The surface covered on this bacterial antibiotic biosynthesis monooxygenase is part helix and part strand. The helices present arginines, a strand offers backbone groups for hydrogen bonding, and both contribute to a hydrophobic patch.

Target sequence: MYGLIGAIRATAGDRDTLMAALASRSVGMPGNEVYLIAADANDPDLVWVTESWRSREAHQASLSLPAVREAIARARPVIAGFDSQVETVPLPAPETPGTQRI

Starting minibinder, 75 residues: QRYVFRPGGDAYGARRYLLERLAGVDDEEADLLWFQWEGAFPRYRRRERRGLPPDPEIVDELERLFREIVEILDQ

Backbone model:
Amino acid sequence: MYGLIGAIRATAGDRDTLMAALASRSVGMPGNEVYLIAADANDPDLVWVTESWRSREAHQASLSLPAVREAIARARPVIAGFDSQVETVPLPAPETPGTQRI
Amino acid sequence: QRYVFRPGGDAYGARRYLLERLAGVDDEEADLLWFQWEGAFPRYRRRERRGLPPDPEIVDELERLFREIVEILDQ
Repeated sequence: MYGLIGAIRATAGDRDTLMAALASRSVGMPGNEVYLIAADANDPDLVWVTESWRSREAHQASLSLPAVREAIARARPVIAGFDSQVETVPLPAPETPGTQRI
Repeated sequence: QRYVFRPGGDAYGARRYLLERLAGVDDEEADLLWFQWEGAFPRYRRRERRGLPPDPEIVDELERLFREIVEILDQ
């Protein structure tokens, strides 16, 4: 498991544009478990991105996906910078009891 | 010696240089590399602020990304 939590600061007035750009990665990314984009409740320029992946390698491989590359290209003009980034080791999600694949 | 950032030989100077060079550039690969660089920089800064030695993996990542971005920009 590989986790990544980032606080990304938008240029003034551009937070909605930044969130839309980051959200355009919405197609399934192999090995992604969590991809949550949230506006900071108090700072109008700040966006939180919370990610969890089966492995560091799965996260790295996602950067080669065309949708991810396009999303980052759309985001760059409206990113003032990263206020923080933290690598984490997420707990594995519990398996759902009784769930079957057909 | 532990890492080499150009110009000036410090991480903050390297960051200013990248921002200046990327202004007005439209290159998808440079954007991707910069996003990774800018994301990793706070991890380096956090250790510095805590008085911890630089993490060799973070330093190697920042140096590699910096070099790759500059190679694109110098084309």

The binder meets this surface mainly with its second helix. Its F35 sits against target I8, I72, I79 and F82, its acidic residues pair with target R69 and R76, and its arginines reach the target strand from D83 to E87. All structures and binding effects described here come from computation, and none has been measured in a laboratory. Each design adds mutations to the current lead, initially the starting binder, and is compared with it.

With E28A + Q36E, predicted affinity is lower. Binder E28 forms a salt bridge with target R69, which alanine only grazes. Position 36 still rests against target L63, but now places a charge beside that hydrophobic side chain. Either change could account for the loss.

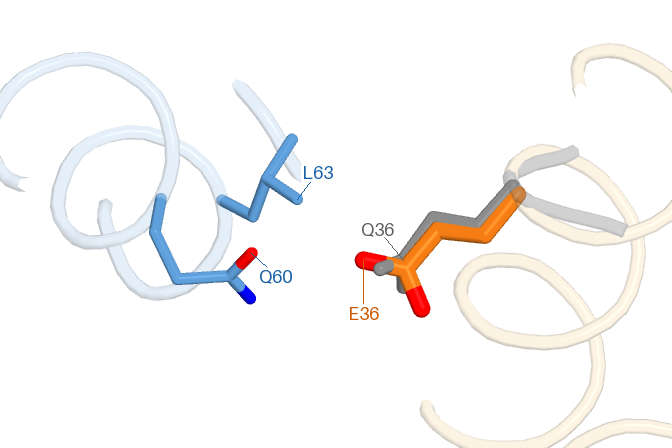
Q36E beside target Q60 and L63, with the old side chain in gray, the new one in orange and target residues in blue. These views use one predicted model apiece and draw its polar contacts as dashes; some don't hold up in repeat predictions, and the text doesn't count them.

L22W + D31E sends computed binding sharply down. Tryptophan, on the binder's first helix, makes fuller contact with target R76. Glutamate at 31 keeps the charge of aspartate, yet loses the salt bridge to R76 and the contact with target A73. Binder W34, F35 and E38 also lose contacts, suggesting that the larger side chains unseat the second helix.

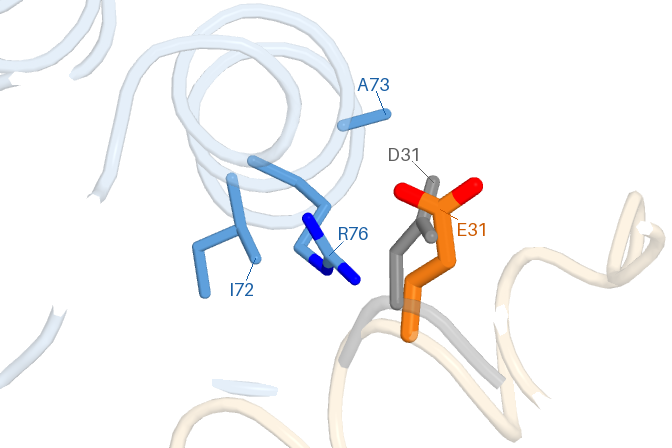
D31E with target I72, A73 and R76.

E38N + R43L is expected to reduce affinity greatly. Leucine at 43 lies along the target strand but cannot reproduce arginine's hydrogen bond to Q85 or salt bridge with E87. The shorter asparagine at 38 keeps target F82 and loses G81. Nonpolar contact appears to be a poor exchange for polar pairing here.

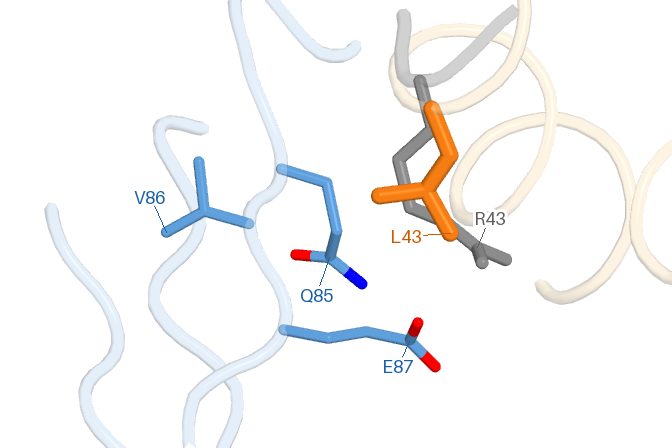
R43L beside target Q85, V86 and E87.

For W34E + R45H, predicted affinity is much lower. In the current lead, W34 lies against target R76 and I79, and R45 hydrogen-bonds to the backbone of target D83. The variant cannot be placed reliably, so its contacts are unknown. Losing a broad aromatic face and a long hydrogen-bond donor is a plausible cause.

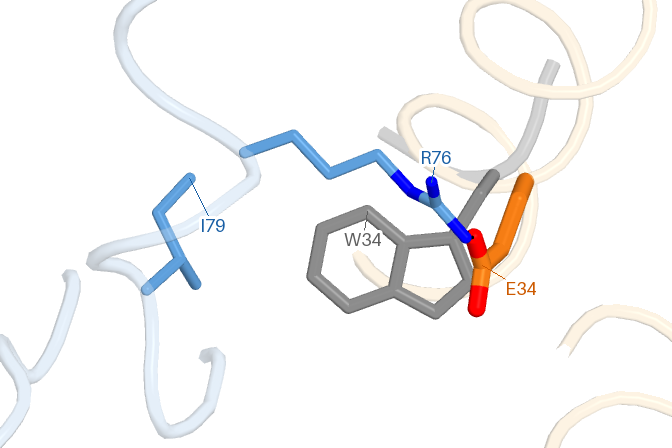
W34E with target R76 and I79.

With D31S + F35W, computed binding goes up. The larger ring at 35 retains the contacts of phenylalanine and also reaches target L22, probably filling the hydrophobic patch more completely. Serine replaces the salt bridge to target R76 with a hydrogen bond, while the binder's own L22 gains packing and a backbone hydrogen bond with that arginine. The two contributions cannot be separated, and both mutations pass into the current lead.

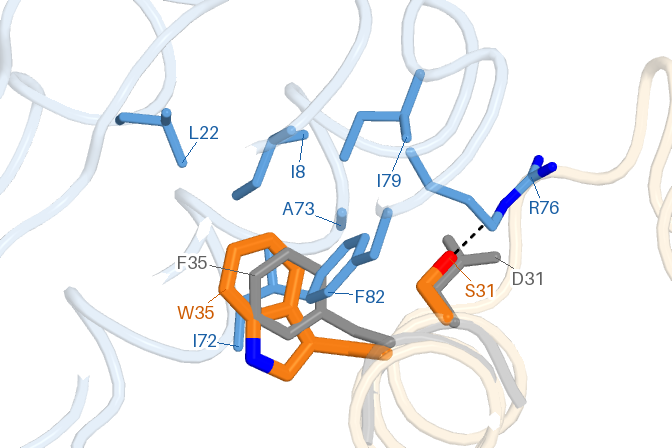
F35W and D31S among target I8, L22, I72, A73, R76, I79 and F82.

W34M + W35V gives a far lower predicted affinity. Methionine makes no lasting contact where W34 meets target R76 and I79. Valine touches target I72 and R76 but gives up I8, L22, I79 and F82. Removing both rings seems to leave much of the hydrophobic patch uncovered.

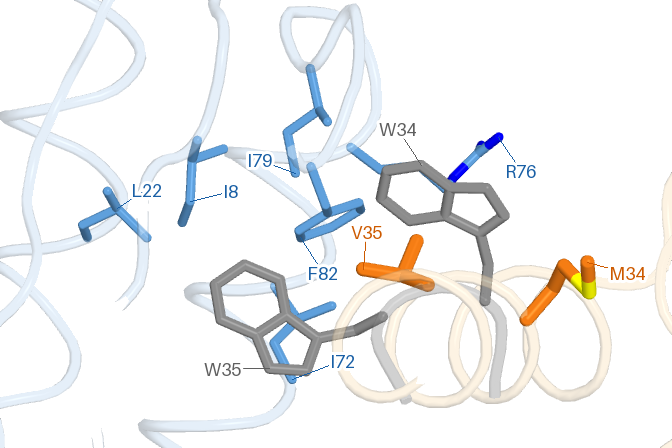
W35V and W34M with target I8, L22, I72, R76, I79 and F82.

L22Q + W35L is expected to reduce affinity. Leucine at 35 retains only target I72 and F82, suggesting that hydrophobicity without sufficient size does not serve this site. The hold on target R76 also loosens: glutamine at 22 scarcely reaches it, and binder V25 and S31 lose their hydrogen bonds to it.

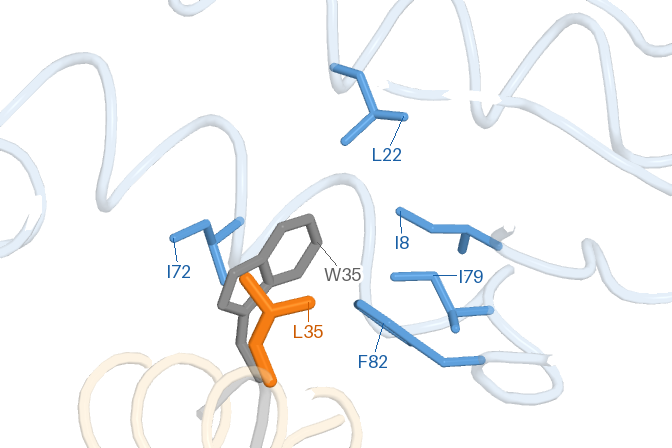
W35L among target I8, L22, I72, I79 and F82.

With Q36A + P42K, computed binding goes steeply down. Before mutation, Q36 contacts target L63 and P42 sits against target S84; afterward, no dependable binding arrangement emerges. A long, charged lysine may not fit where compact proline approaches the strand, although trimming residue 36 may also contribute.

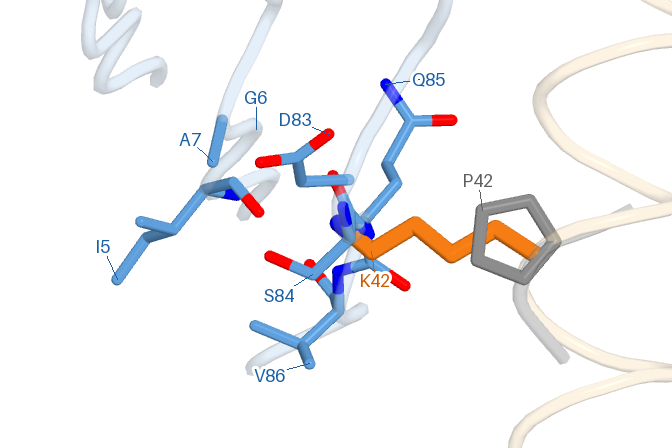
P42K laid onto the earlier design's pose, near target I5 to A7 and D83 to V86.

For S31I + R45W, predicted affinity is much lower. Isoleucine adds contact with target I72 but lacks the hydroxyl that bonds to R76. Tryptophan at 45 only brushes target D83, losing the hydrogen bond to its backbone. Binder W35 also parts from target I8, so the added bulk may disturb packing as well as polar pairing.

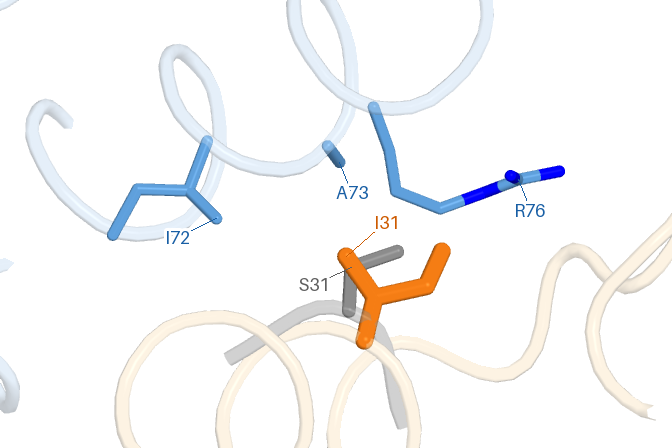
S31I beside target I72, A73 and R76.

L32R + E38L is expected to reduce affinity severely. In the current lead, L32 touches target L63 and R69, while E38 lies against target G81 and F82 and hydrogen-bonds to the F82 backbone. The variant has no trustworthy modelled position. Arginine might be repelled by target R69, and a leucine side chain cannot supply the hydrogen bond.

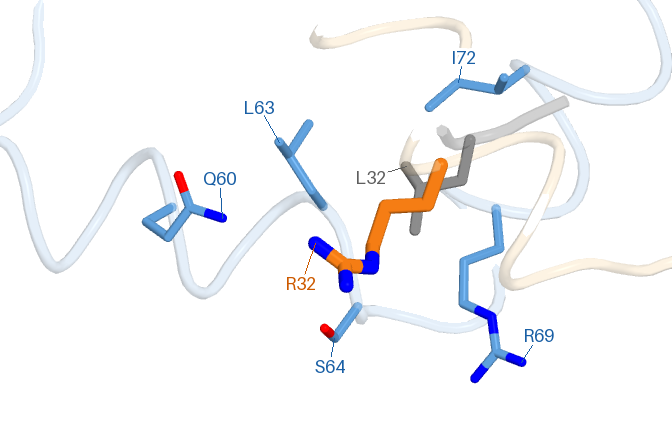
L32R with target Q60, L63, S64, R69 and I72.

R15Y + R45W brings computed binding far down. Position 15, on the first helix, only skims the target with either residue. Tryptophan at 45 again forfeits the bond to the target D83 backbone, and binder W35 and E38 again lose target I8 and G81, respectively. Binder R43 also approaches the like-charged target R56. The repeated losses implicate R45W without isolating it.

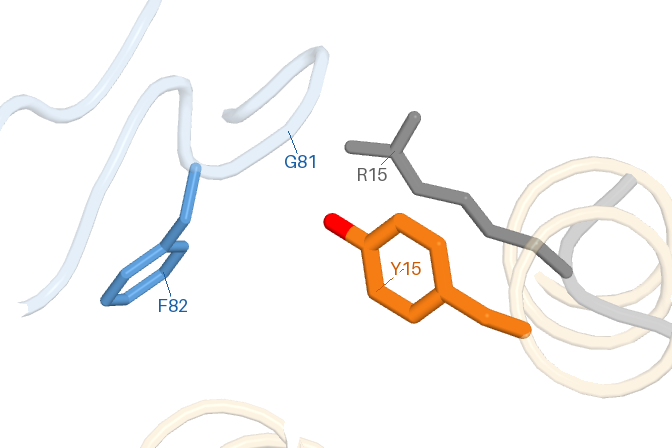
R15Y near target G81 and F82.

R15N + E29D leaves predicted affinity far lower. Aspartate at 29 gains a salt bridge with target R69, but asparagine at 15 has no stable contact. Binder E38 loses target G81, and binder R46 loses its bond to the target Q85 backbone. These losses along the strand may outweigh the new ion pair, though the contacts hardly explain so large a fall.

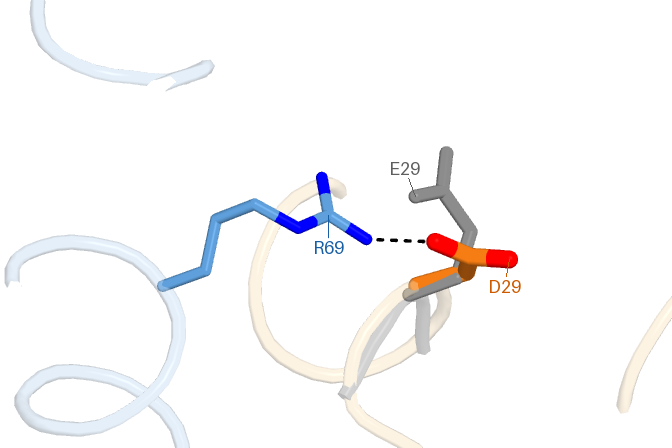
E29D with target R69.

With L22F + W35K, computed binding goes sharply down. In the current lead, binder L22 engages target R76 and W35 covers the hydrophobic patch. The variant settles into no reliable position, so its contacts cannot be read. The cost of burying a charged lysine among nonpolar side chains is a likely cause, although the bulkier residue at 22 may share the blame.

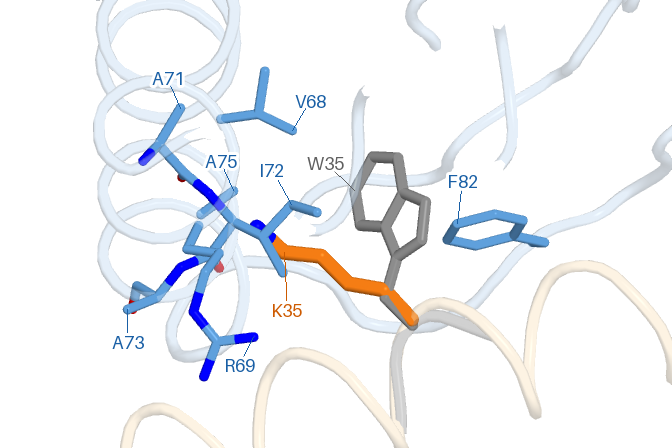
W35K laid onto the earlier design's pose, near target V68, R69, A71, I72, A73, A75 and F82.

L19Q + L32V is expected to enhance affinity. Valine at 32 keeps target R69 and exchanges L63 for I72, while binder Q36 gains a hydrogen bond to target Q60. Position 19 remains in marginal contact with target A80. The smaller valine may let the helix settle more favorably, though a contribution from glutamine cannot be excluded. This design becomes the current lead.

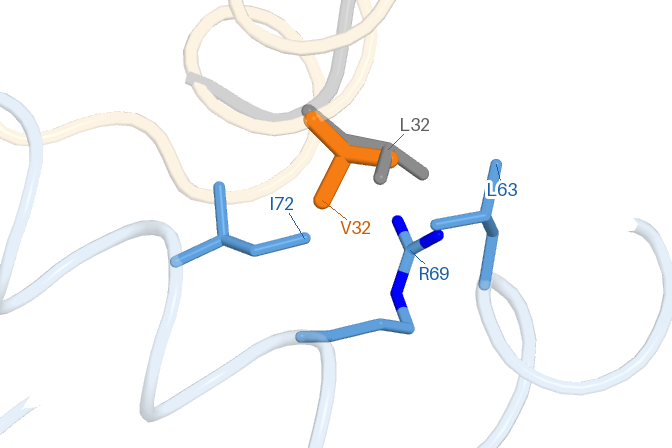
L32V beside target L63, R69 and I72.

For R15F + E29D, predicted affinity is much lower. In the current lead, R15 now hydrogen-bonds to the backbone of target F82, whereas phenylalanine finds no lasting contact. Aspartate at 29 preserves the salt bridge with target R69, but binder L22 and S31 stop packing against target R76, and V32 leaves target I72. The lost bond and the shorter acid may together shift the binder.

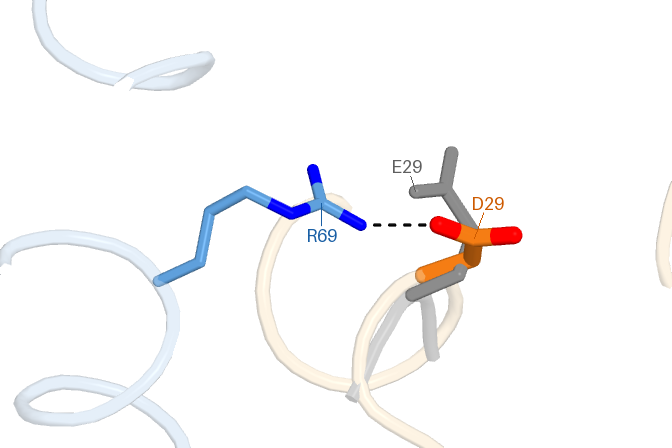
E29D beside target R69.

R15Q + S31L takes computed binding down. Glutamine also gives up the bond to the target F82 backbone. Leucine still touches target A73 and R76 but cannot replace serine's hydrogen bond, and the backbone bonds from binder L22 and V25 to R76 disappear too. New contacts made by binder V32, P42 and R45 apparently do not compensate.

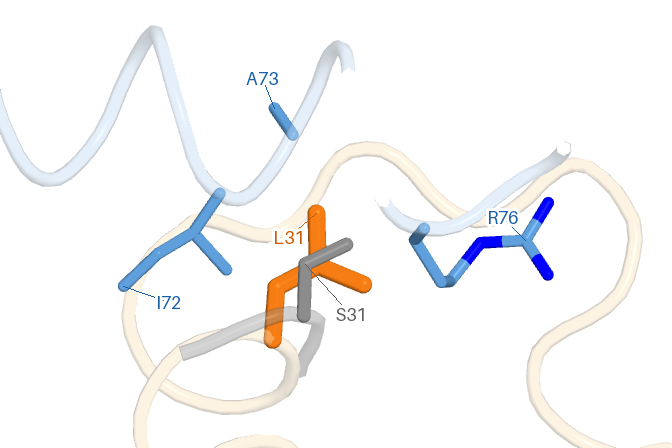
S31L with target I72, A73 and R76.

With D10S + R46K, predicted affinity is essentially unchanged. Position 10 lies in a binder loop and has no persistent target contact with either residue. Lysine at 46 loses arginine's hydrogen bond to the target Q85 backbone, and binder W34 loses target F82, which suggests that these contacts contribute little. Neither mutation is kept.

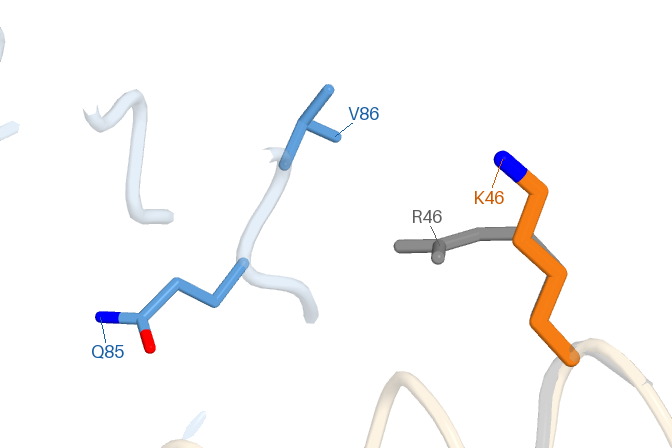
R46K near target Q85 and V86.

The best design overall carries L19Q + D31S + L32V + F35W. Its predicted affinity is far higher than that of the starting binder, and its interface is modelled with confidence.

Final sequence: QRYVFRPGGDAYGARRYLQERLAGVDDEEASVLWWQWEGAFPRYRRRERRGLPPDPEIVDELERLFREIVEILDQ

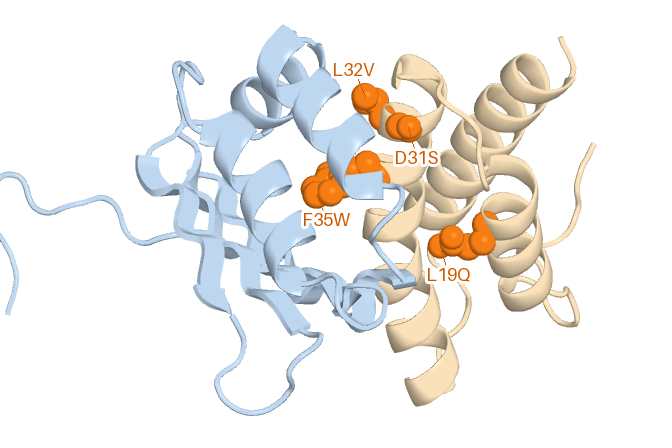
The final complex, with the target in pale blue, the binder in pale orange and the side chains that differ from the start as orange spheres.

The predictions favor a binder built around a large aromatic side chain at 35, preferably tryptophan, covering target I8, L22, I72, I79 and F82, with W34 beside it against target R76 and I79. Facing the target helix, they favor small residues: a hydrogen-bonding serine at 31 and a nonpolar valine at 32, with binder L22 and V25 helping to hold target R76. Compact proline appears to suit position 42, close to the strand.

Around this core, the favored binder is polar. Its E28 and E29 pair with target R69, Q36 with target Q60, and R43 with target E87, while its R15, E38 and R45 bond to the target backbone at F82 and D83. Positions 10 and 46 appear more tolerant. The predictions disfavor a smaller or charged residue at 34 or 35, bulk at 31, aromatic rings at 15, 22 or 45, and positive charge at 32 or 42. Because every mutation comes with a partner, each of these preferences remains an inference.